Substitutions in a minibinder against Leptospira CasB/Cse2

The target is the putative CRISPR type TIGR02548-associated protein CasB/Cse2 from Leptospira, or possibly one domain of it.

Target sequence: MNTILLNRNQAIIKKISELSSGDLAILRRCNKAPLESERLLPVLGKLGFLKFPEKALIACLYASYHRQEEQPYSIQKFNFGEAFQKAYNPDAKNDKDIRFRGLLAATDQNQLSYRLRQAVRLIKSQSIPIDFSILLRDLYSWNSEEKRVQREWAKGYYSSFDNDQITQPQDDETSFDDIEEND

The site takes in the target's N-terminus (Met1 to Asn9), a stretch from Leu50 to Lys55, and a helical patch bearing Arg137, Tyr140, Ser141 and Arg148. The binder has 70 residues and three helices.

Starting binder: MPEEDMSPKQLLEKNERDRASRAARVKAFEKANPGVTDDQKFTLTQAIMQGEDAKDFQKLLQEFKETAAQ

The two are predicted to dock like this:
């Protein structure tokens, strides 16, 4: 049903992936909503993204994750909430949930751009793949009244949390495995 | 005013208005076609917000109507 739209999102990501290392480096230095950054406009114009804030944002997020010669991922099963849950930061045990909730609460382009960029950096630091064609798909509906994207990301994040982050006894497992006495 | 002559703030304001206009088109379609599912709305929003070609948009609408008729 949505194969045509999926192909177009993938073509957009492919177009970004074919930028020179210099153009990717320019996009990587975005620190606001991308269309507010005058230095990015020639690259975004070359891509044809000047009228499309979602495409412009994806270009910057892609450049923050990938370098030249890397191939984009095509993993249709990962939403961004699931990818964010898989990211572990050992120095910020409680901060991850706070940052995730803050991302879902973003309402304007500057908030969304900043919080997504921070999340992408975290996910990259843990070598977790991001399918940018799926992320672009989701961004088009970010401001829907039903908040479908935010709800779906929360399902991905919290369902994985229930499976992976419930407490586990450590010392009792070694006791179980030592049923044979060293007698 | 051509977009090349706009300041970054002017471009942002125009893009916000254009995005709101695209979102209003989605709502107008929903009003004219009661019974669209949440998945169909999600798909339509993608098509409108990415600036879908008029031919491909009409094809997508036709697919929705055919699916609803079955």
């Amino acid at each position: 049903m949505n194969t045509i739209l999926l192909n177009r999102n993938q073509a957009i990501i492919k177009k970004i992936s074919e930028l020179s290392s210099g153009d990717l480096a320019i996009l990587r230095r975005c620190n606001k909503a991308p269309l507010e950054s005058e230095r990015l406009l020639p690259v975004l114009g070359k891509l044809g993204f000047l009228k499309f804030p979602e495409k412009a944002l994806i270009a910057c997020l892609y450049a923050s994750y990938h370098r030249q010669e890397e191939q984009p991922y095509s993993i249709q099963k990962f939403n961004f909430g699931e990818a964010f849950q898989k990211a572990y930061n050992p120095d910020a045990k409680n901060d991850k949930d706070i940052r995730f909730r803050g991302l879902l609460a973003a309402t304007d382009q500057n908030q969304l751009s900043y919080r997504l960029r921070q999340a992408v950096r975290l996910i990259k630091s843990q070598s977790i793949p991001i399918d940018f064609s799926i992320l672009l798909r989701d961004l088009y509906s970010w401001n829907s009244e039903e908040k479908r994207v935010q709800r779906e990301w929360a399902k991905g994040y919290y369902s994985s949390f229930d499976n992976d982050q419930i407490t586990q006894p450590q010392d009792d497992e070694t006791s179980f495995d030592d049923i044979e006495e060293n007698d | 005013m051509p977009e090349e002559d706009m300041s970054p703030k002017q471009l942002l304001e125009k893009n916000e208005r254009d995005r709101a206009s695209r979102a209003a088109r989605v709502k107008a379609f929903e009003k004219a076609n009661p019974g669209v599912t949440d998945d169909q709305k999600f798909t339509l929003t993608q098509a409108i917000m990415q600036g879908e070609d008029a031919k491909d948009f009409q094809k997508l609408l036709q697919e929705f109507k055919e699916t609803a008729a079955q």

The structures and the effects of all substitutions are computed predictions, not measurements. Each candidate is made from, and compared with, the best design so far, called the template. Residues below are the binder's unless marked as the target's.

1. What does aspartate 38 to tryptophan do in helix 2? Result: The candidate underperforms in silico. Asp38 forms a salt bridge and a backbone hydrogen bond with target Arg148, while tryptophan only rests against target Glu146 and Arg148. The added bulk probably cannot make up for the lost charge.

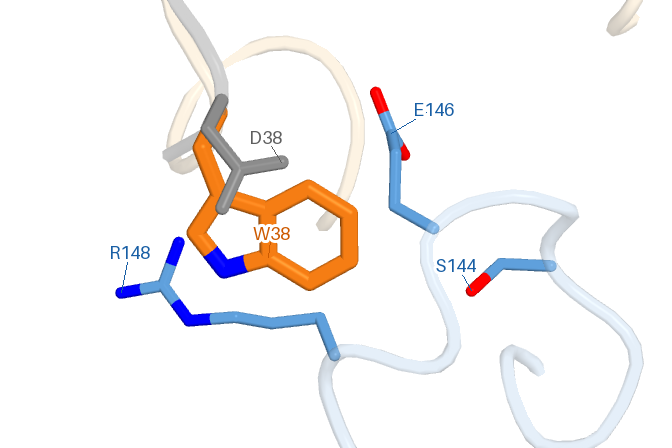
Aspartate 38 to tryptophan, with the old side chain gray, the new one orange, and target Ser144, Glu146 and Arg148 blue. Dashes in these pictures mark polar contacts in a single prediction; the discussion ignores those that don't recur across predictions.

2. How do leucine 11 to lysine, phenylalanine 42 to tryptophan and glutamine 46 to leucine fare together? Result: They are predicted to be severely damaging. In the template, Leu11 meets target Leu41, while Phe42 and Gln46 cover the patch around target Arg137. The candidate cannot be placed reliably, and no single substitution can be blamed.

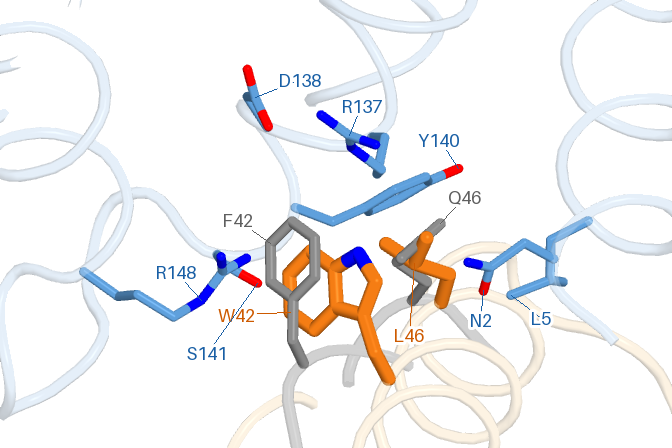
Phenylalanine 42 to tryptophan and glutamine 46 to leucine, with target Leu5, Arg137, Tyr140, Ser141 and Arg148.

3. What about lysine 59 to phenylalanine in helix 3? Result: It is predicted to be tolerated, without gain. The ring reaches target Ile4, where lysine has no lasting contact, but Gln50 loses its hydrogen bond to target Lys55.

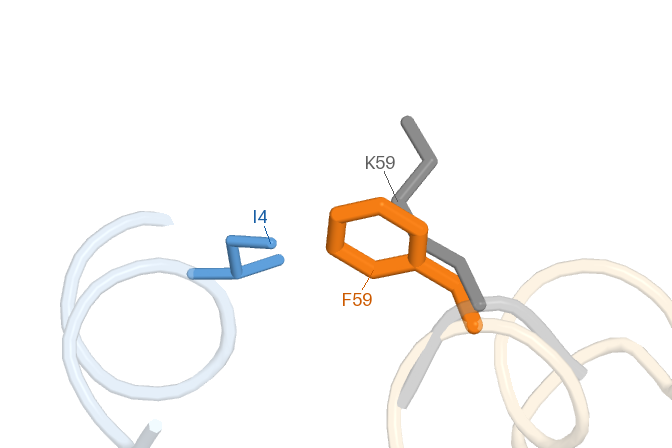
Lysine 59 to phenylalanine, with target Ile4.

4. And lysine 59 to arginine? Result: The candidate is about level by the score. Arginine keeps the positive charge and only grazes target Ile4.

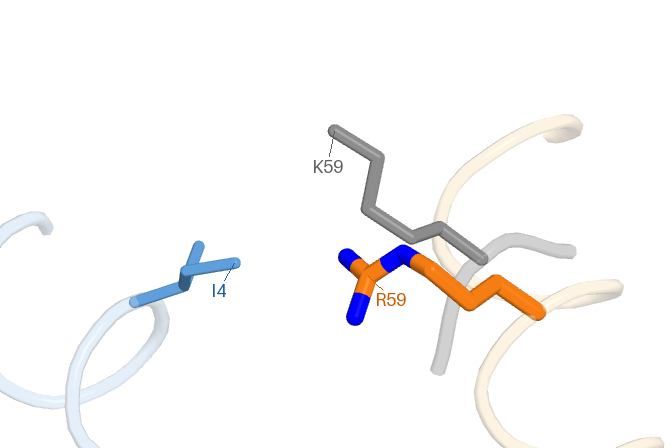
Lysine 59 to arginine, with target Ile4.

5. What follows from proline 8 to lysine, glutamate 16 to leucine and arginine 22 to lysine, all in helix 1? Result: Predicted binding hardly changes. Lys8 adds a hydrogen bond to the backbone of target Glu36, while Leu11 leaves target Leu41. Positions 16 and 22 make little or no contact before or after.

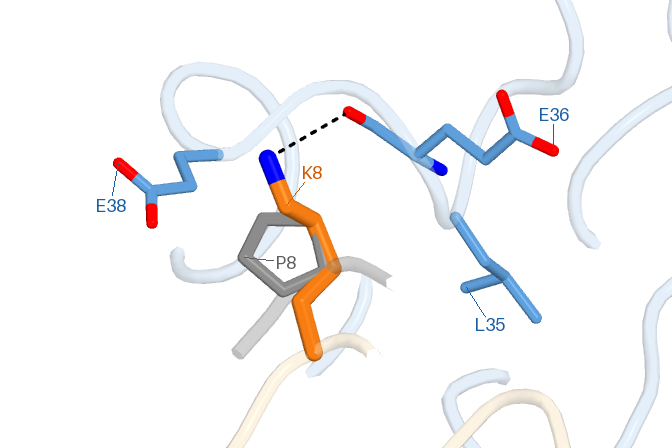
Proline 8 to lysine, with target Leu35, Glu36 and Glu38.

6. Does glutamate 52 to glutamine, in the loop after helix 2, matter? Result: It is about neutral in silico. Removing the charge breaks a salt bridge with target Arg8, which suggests that this pairing is dispensable.

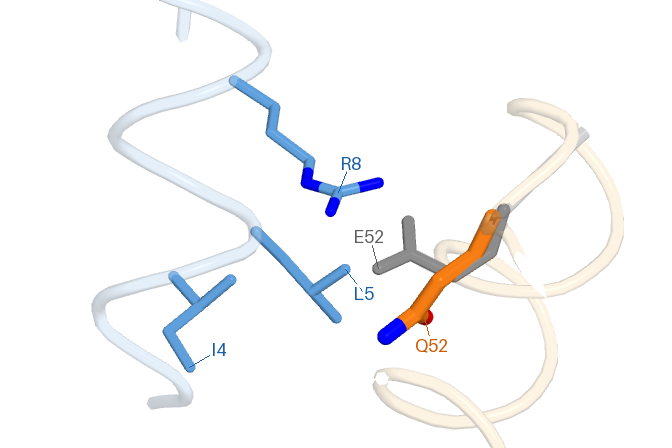
Glutamate 52 to glutamine, with target Ile4, Leu5 and Arg8.

7. How does aspartate 38 to glutamate compare? Result: By the model, the candidate is about as likely to bind. The longer acid trades a salt bridge with target Arg148 for one with target Arg151. Set against tryptophan, this points to a preference for negative charge.

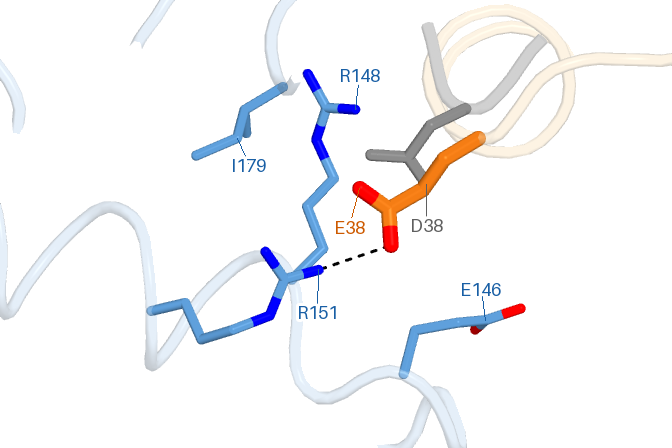
Aspartate 38 to glutamate, with target Glu146, Arg148 and Arg151.

8. What of threonine 43 to leucine, glutamine 50 to leucine and glycine 51 to tryptophan? Result: Together they roughly match the template in silico. Leu50 lies against target Leu5 and Arg8, giving up glutamine's contacts with target Lys55 and Tyr140. Leu43 only brushes target Asn2 and Trp51 finds no stable partner, so much of the added nonpolar surface seems unused.

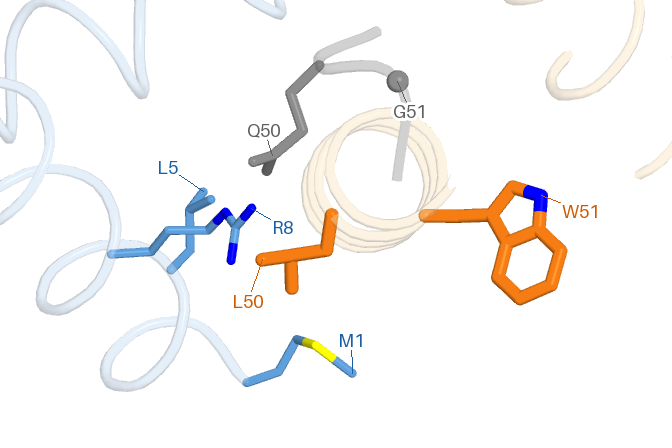
Glutamine 50 to leucine and glycine 51 to tryptophan, with the old binder laid onto the new pose and target Met1, Leu5 and Arg8.

9. What happens with lysine 41 to leucine, phenylalanine 42 to leucine and glutamate 63 to asparagine? Result: The candidate is a comparable predicted binder, in a shifted pose. Position 41 loses its salt bridge to target Glu146, Leu42 still meets target Arg137 and Arg148, and Asn63 stays peripheral. New salt bridges from Glu30 and Asp38 may offset the losses.

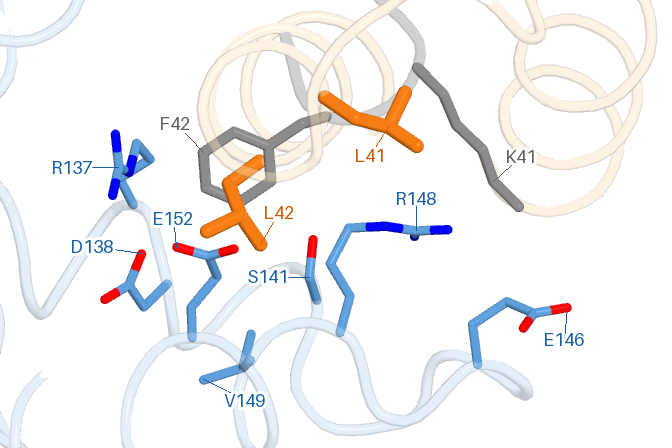
Phenylalanine 42 to leucine and lysine 41 to leucine, with target Arg137, Glu146, Arg148 and Val149.

10. What does leucine 12 to isoleucine change in helix 1? Result: Very little, by the score. This similar side chain stays against target Glu36 and adds target Leu35, while Gln46 slips off target Leu5.

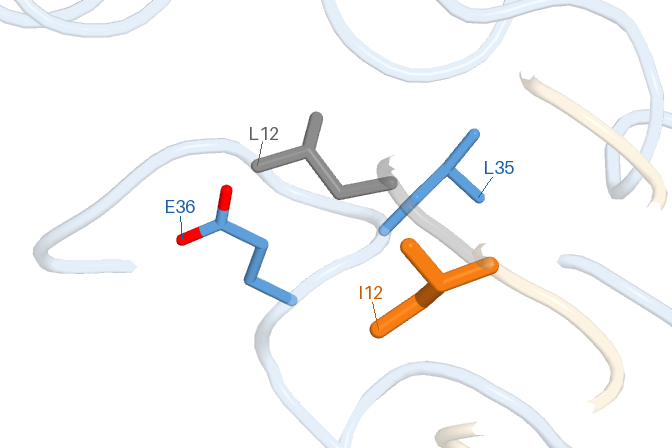
Leucine 12 to isoleucine, with target Leu35 and Glu36.

11. And leucine 12 to arginine? Result: It is predicted to be tolerated, with no advantage. Arginine adds a salt bridge to target Glu36, and the contacts do not explain why this brings nothing.

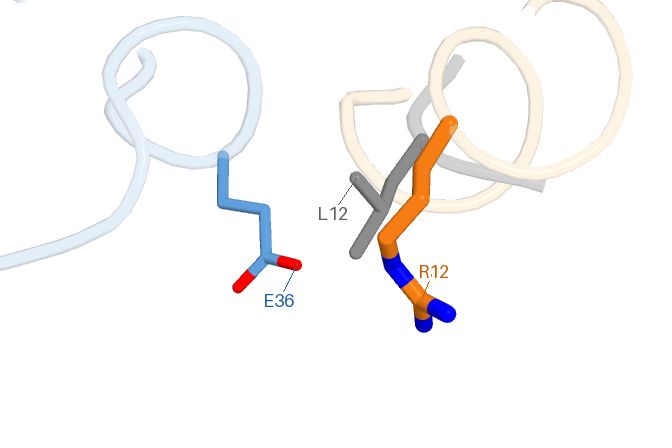
Leucine 12 to arginine, with target Glu36.

12. How does aspartate 38 to methionine fare? Result: The candidate is a poorer predicted binder. The backbone hydrogen bond to target Arg148 survives, but the salt bridge goes. Both uncharged replacements fall behind while glutamate holds level, so charge is the likely reason.

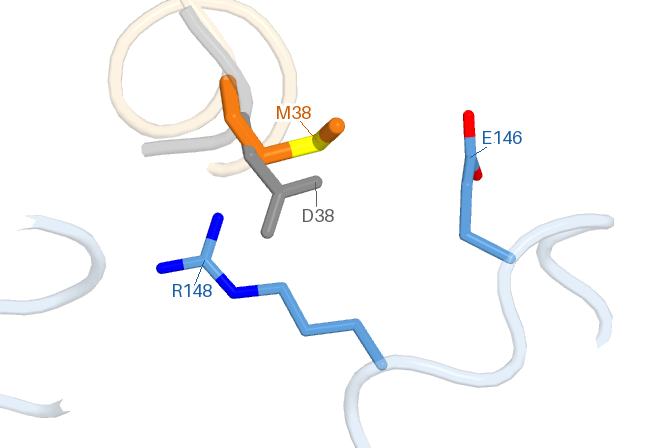
Aspartate 38 to methionine, with target Glu146 and Arg148.

13. What about alanine 47 to isoleucine in helix 2? Result: The candidate outperforms the starting design in silico and replaces it as the template. Both residues touch target Leu5, but the larger, branched one probably fits that nonpolar surface more closely. Elsewhere, Asp38 gains a salt bridge to target Arg151, and Gln46 loses contact with target Tyr140.

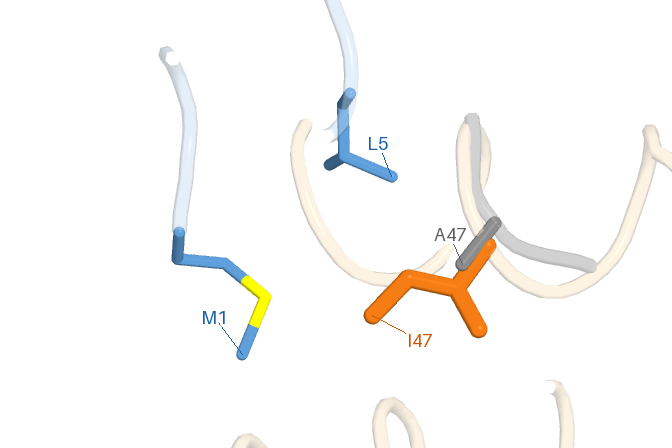
Alanine 47 to isoleucine, with target Met1 and Leu5.

14. Does lysine 55 to glutamate in helix 3 matter? Result: It is about neutral by the score and is not kept. The position loses its backbone hydrogen bond to target Arg8, and Asp38 its bridge to target Arg151, at no evident cost.

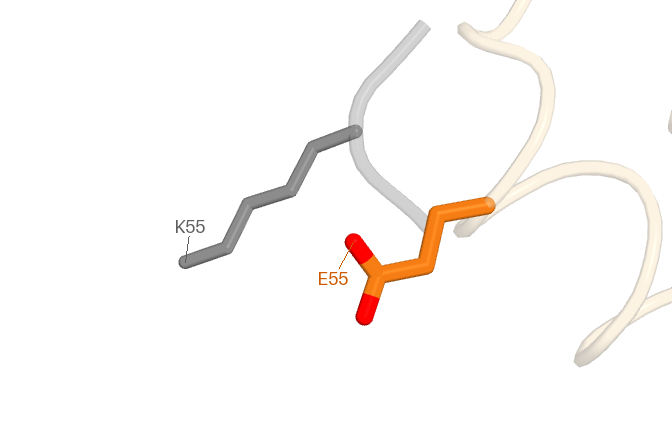
Lysine 55 to glutamate, with the old binder laid onto the new pose and no target residue near enough to draw.

15. What does glutamine 46 to phenylalanine do in helix 2? Result: The model finds binding about equally likely, so glutamine stays. The ring keeps target Leu5 and Arg137 and adds target Leu6, Asn9 and Tyr140, while Thr43 loses a hydrogen bond to target Asn2. Broader contact need not improve a design.

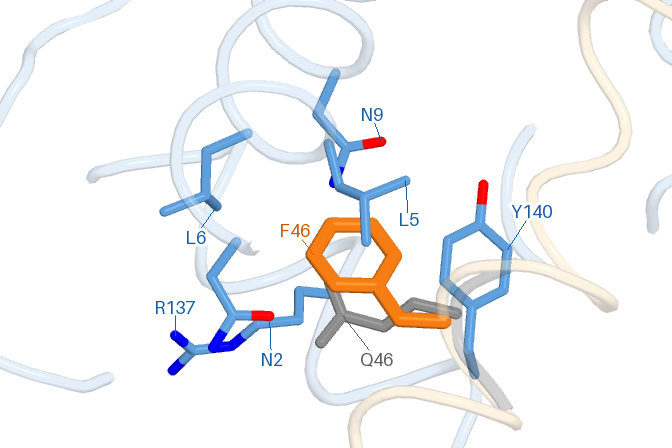
Glutamine 46 to phenylalanine, with target Leu5, Leu6, Asn9, Arg137 and Tyr140.

16. How do glycine 51 to alanine, lysine 55 to glutamate and threonine 67 to glutamate fare together? Result: The candidate is far superior by the score, and all three enter the template. Glu67 hydrogen bonds to the backbone of target Met1, where threonine has no regular partner. Ala51 only skims the target but may stiffen its loop, and neighboring Glu52 now engages target Lys51 and Phe52. Glu55 makes no lasting contact and is neutral alone, but the gain cannot be assigned to any one substitution.

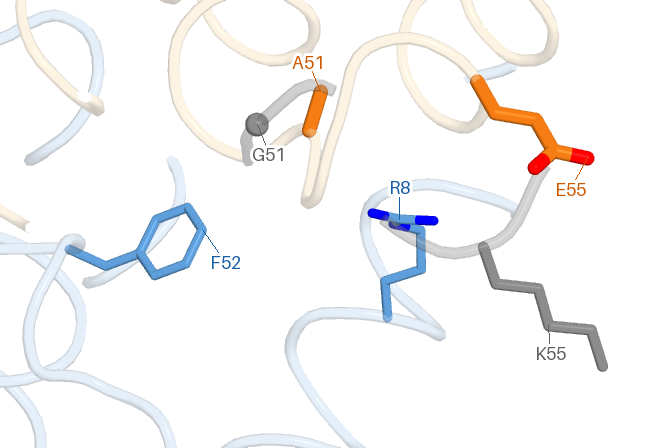
Glycine 51 to alanine and lysine 55 to glutamate, with target Arg8 and Phe52.

17. What follows from glutamate 63 to isoleucine in helix 3? Result: It is predicted to be advantageous and is carried forward. Isoleucine keeps the contact with target Met1 and adds target Ile4, nonpolar residues that plausibly prefer it to an acid. Gln46 also gains hydrogen bonds to target Ser141 and the backbone of target Arg137.

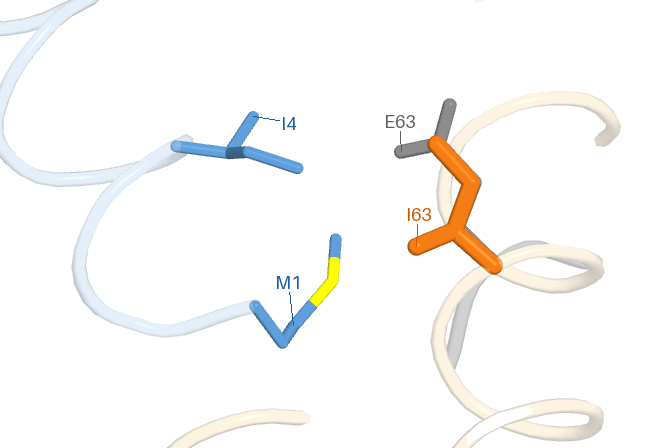
Glutamate 63 to isoleucine, with target Met1 and Ile4.

18. What about glutamate 67 to isoleucine? Result: The candidate is about level in silico, and the template stands. Isoleucine still lies against target Met1 but cannot make the hydrogen bond, so that bond alone is unlikely to explain the gain in candidate 16.

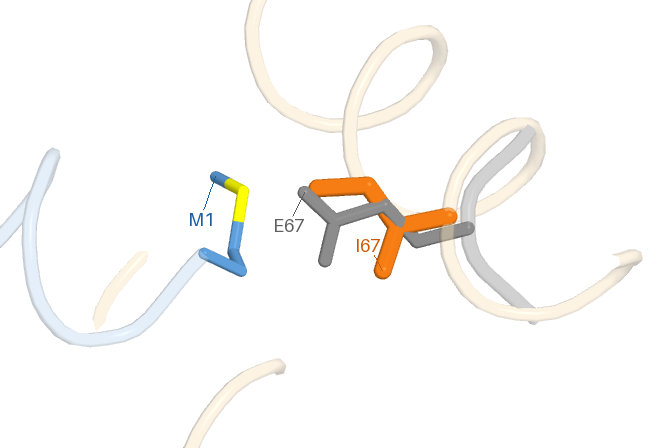
Glutamate 67 to isoleucine, with target Met1.

The best design is candidate 17, a far better predicted binder than the start. It carries Ile47, Ala51, Glu55, Ile63 and Glu67.

Final binder: MPEEDMSPKQLLEKNERDRASRAARVKAFEKANPGVTDDQKFTLTQIIMQAEDAEDFQKLLQIFKEEAAQ

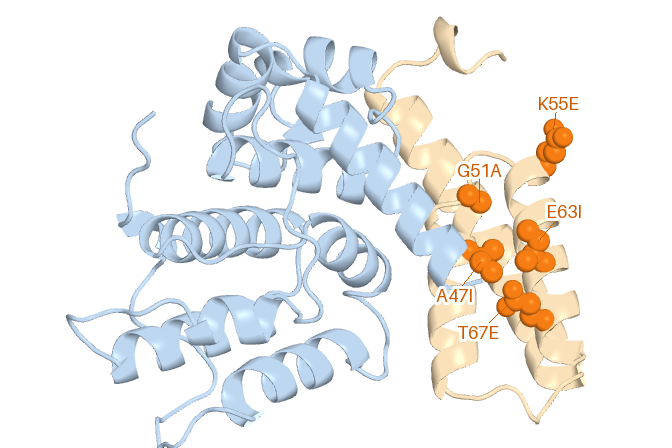
The final complex, with the target pale blue, the binder pale orange and the side chains that differ from the start as orange spheres.

What does this target want from a binder? The predictions favor an interface centered on helix 2, with Phe42, Thr45, Gln46 and Met49 covering the patch around target Arg137, Tyr140 and Ser141. They favor branched nonpolar side chains at 47 and 63, facing target Met1, Ile4 and Leu5, and an acid at 38, near target Arg148 and Arg151. Ala51, Glu55 and Glu67 are favored as a set, although isoleucine serves about as well at 67. Around these, Asn15 and Glu52 hydrogen bond to target Lys51, and Arg19, Asp39 and Asp56 form salt bridges.

The predictions disfavor bulky uncharged residues at 38 and the combination of Lys11, Trp42 and Leu46. The extra contacts made by substitutions at 8, 12 and 59 bring no predicted benefit.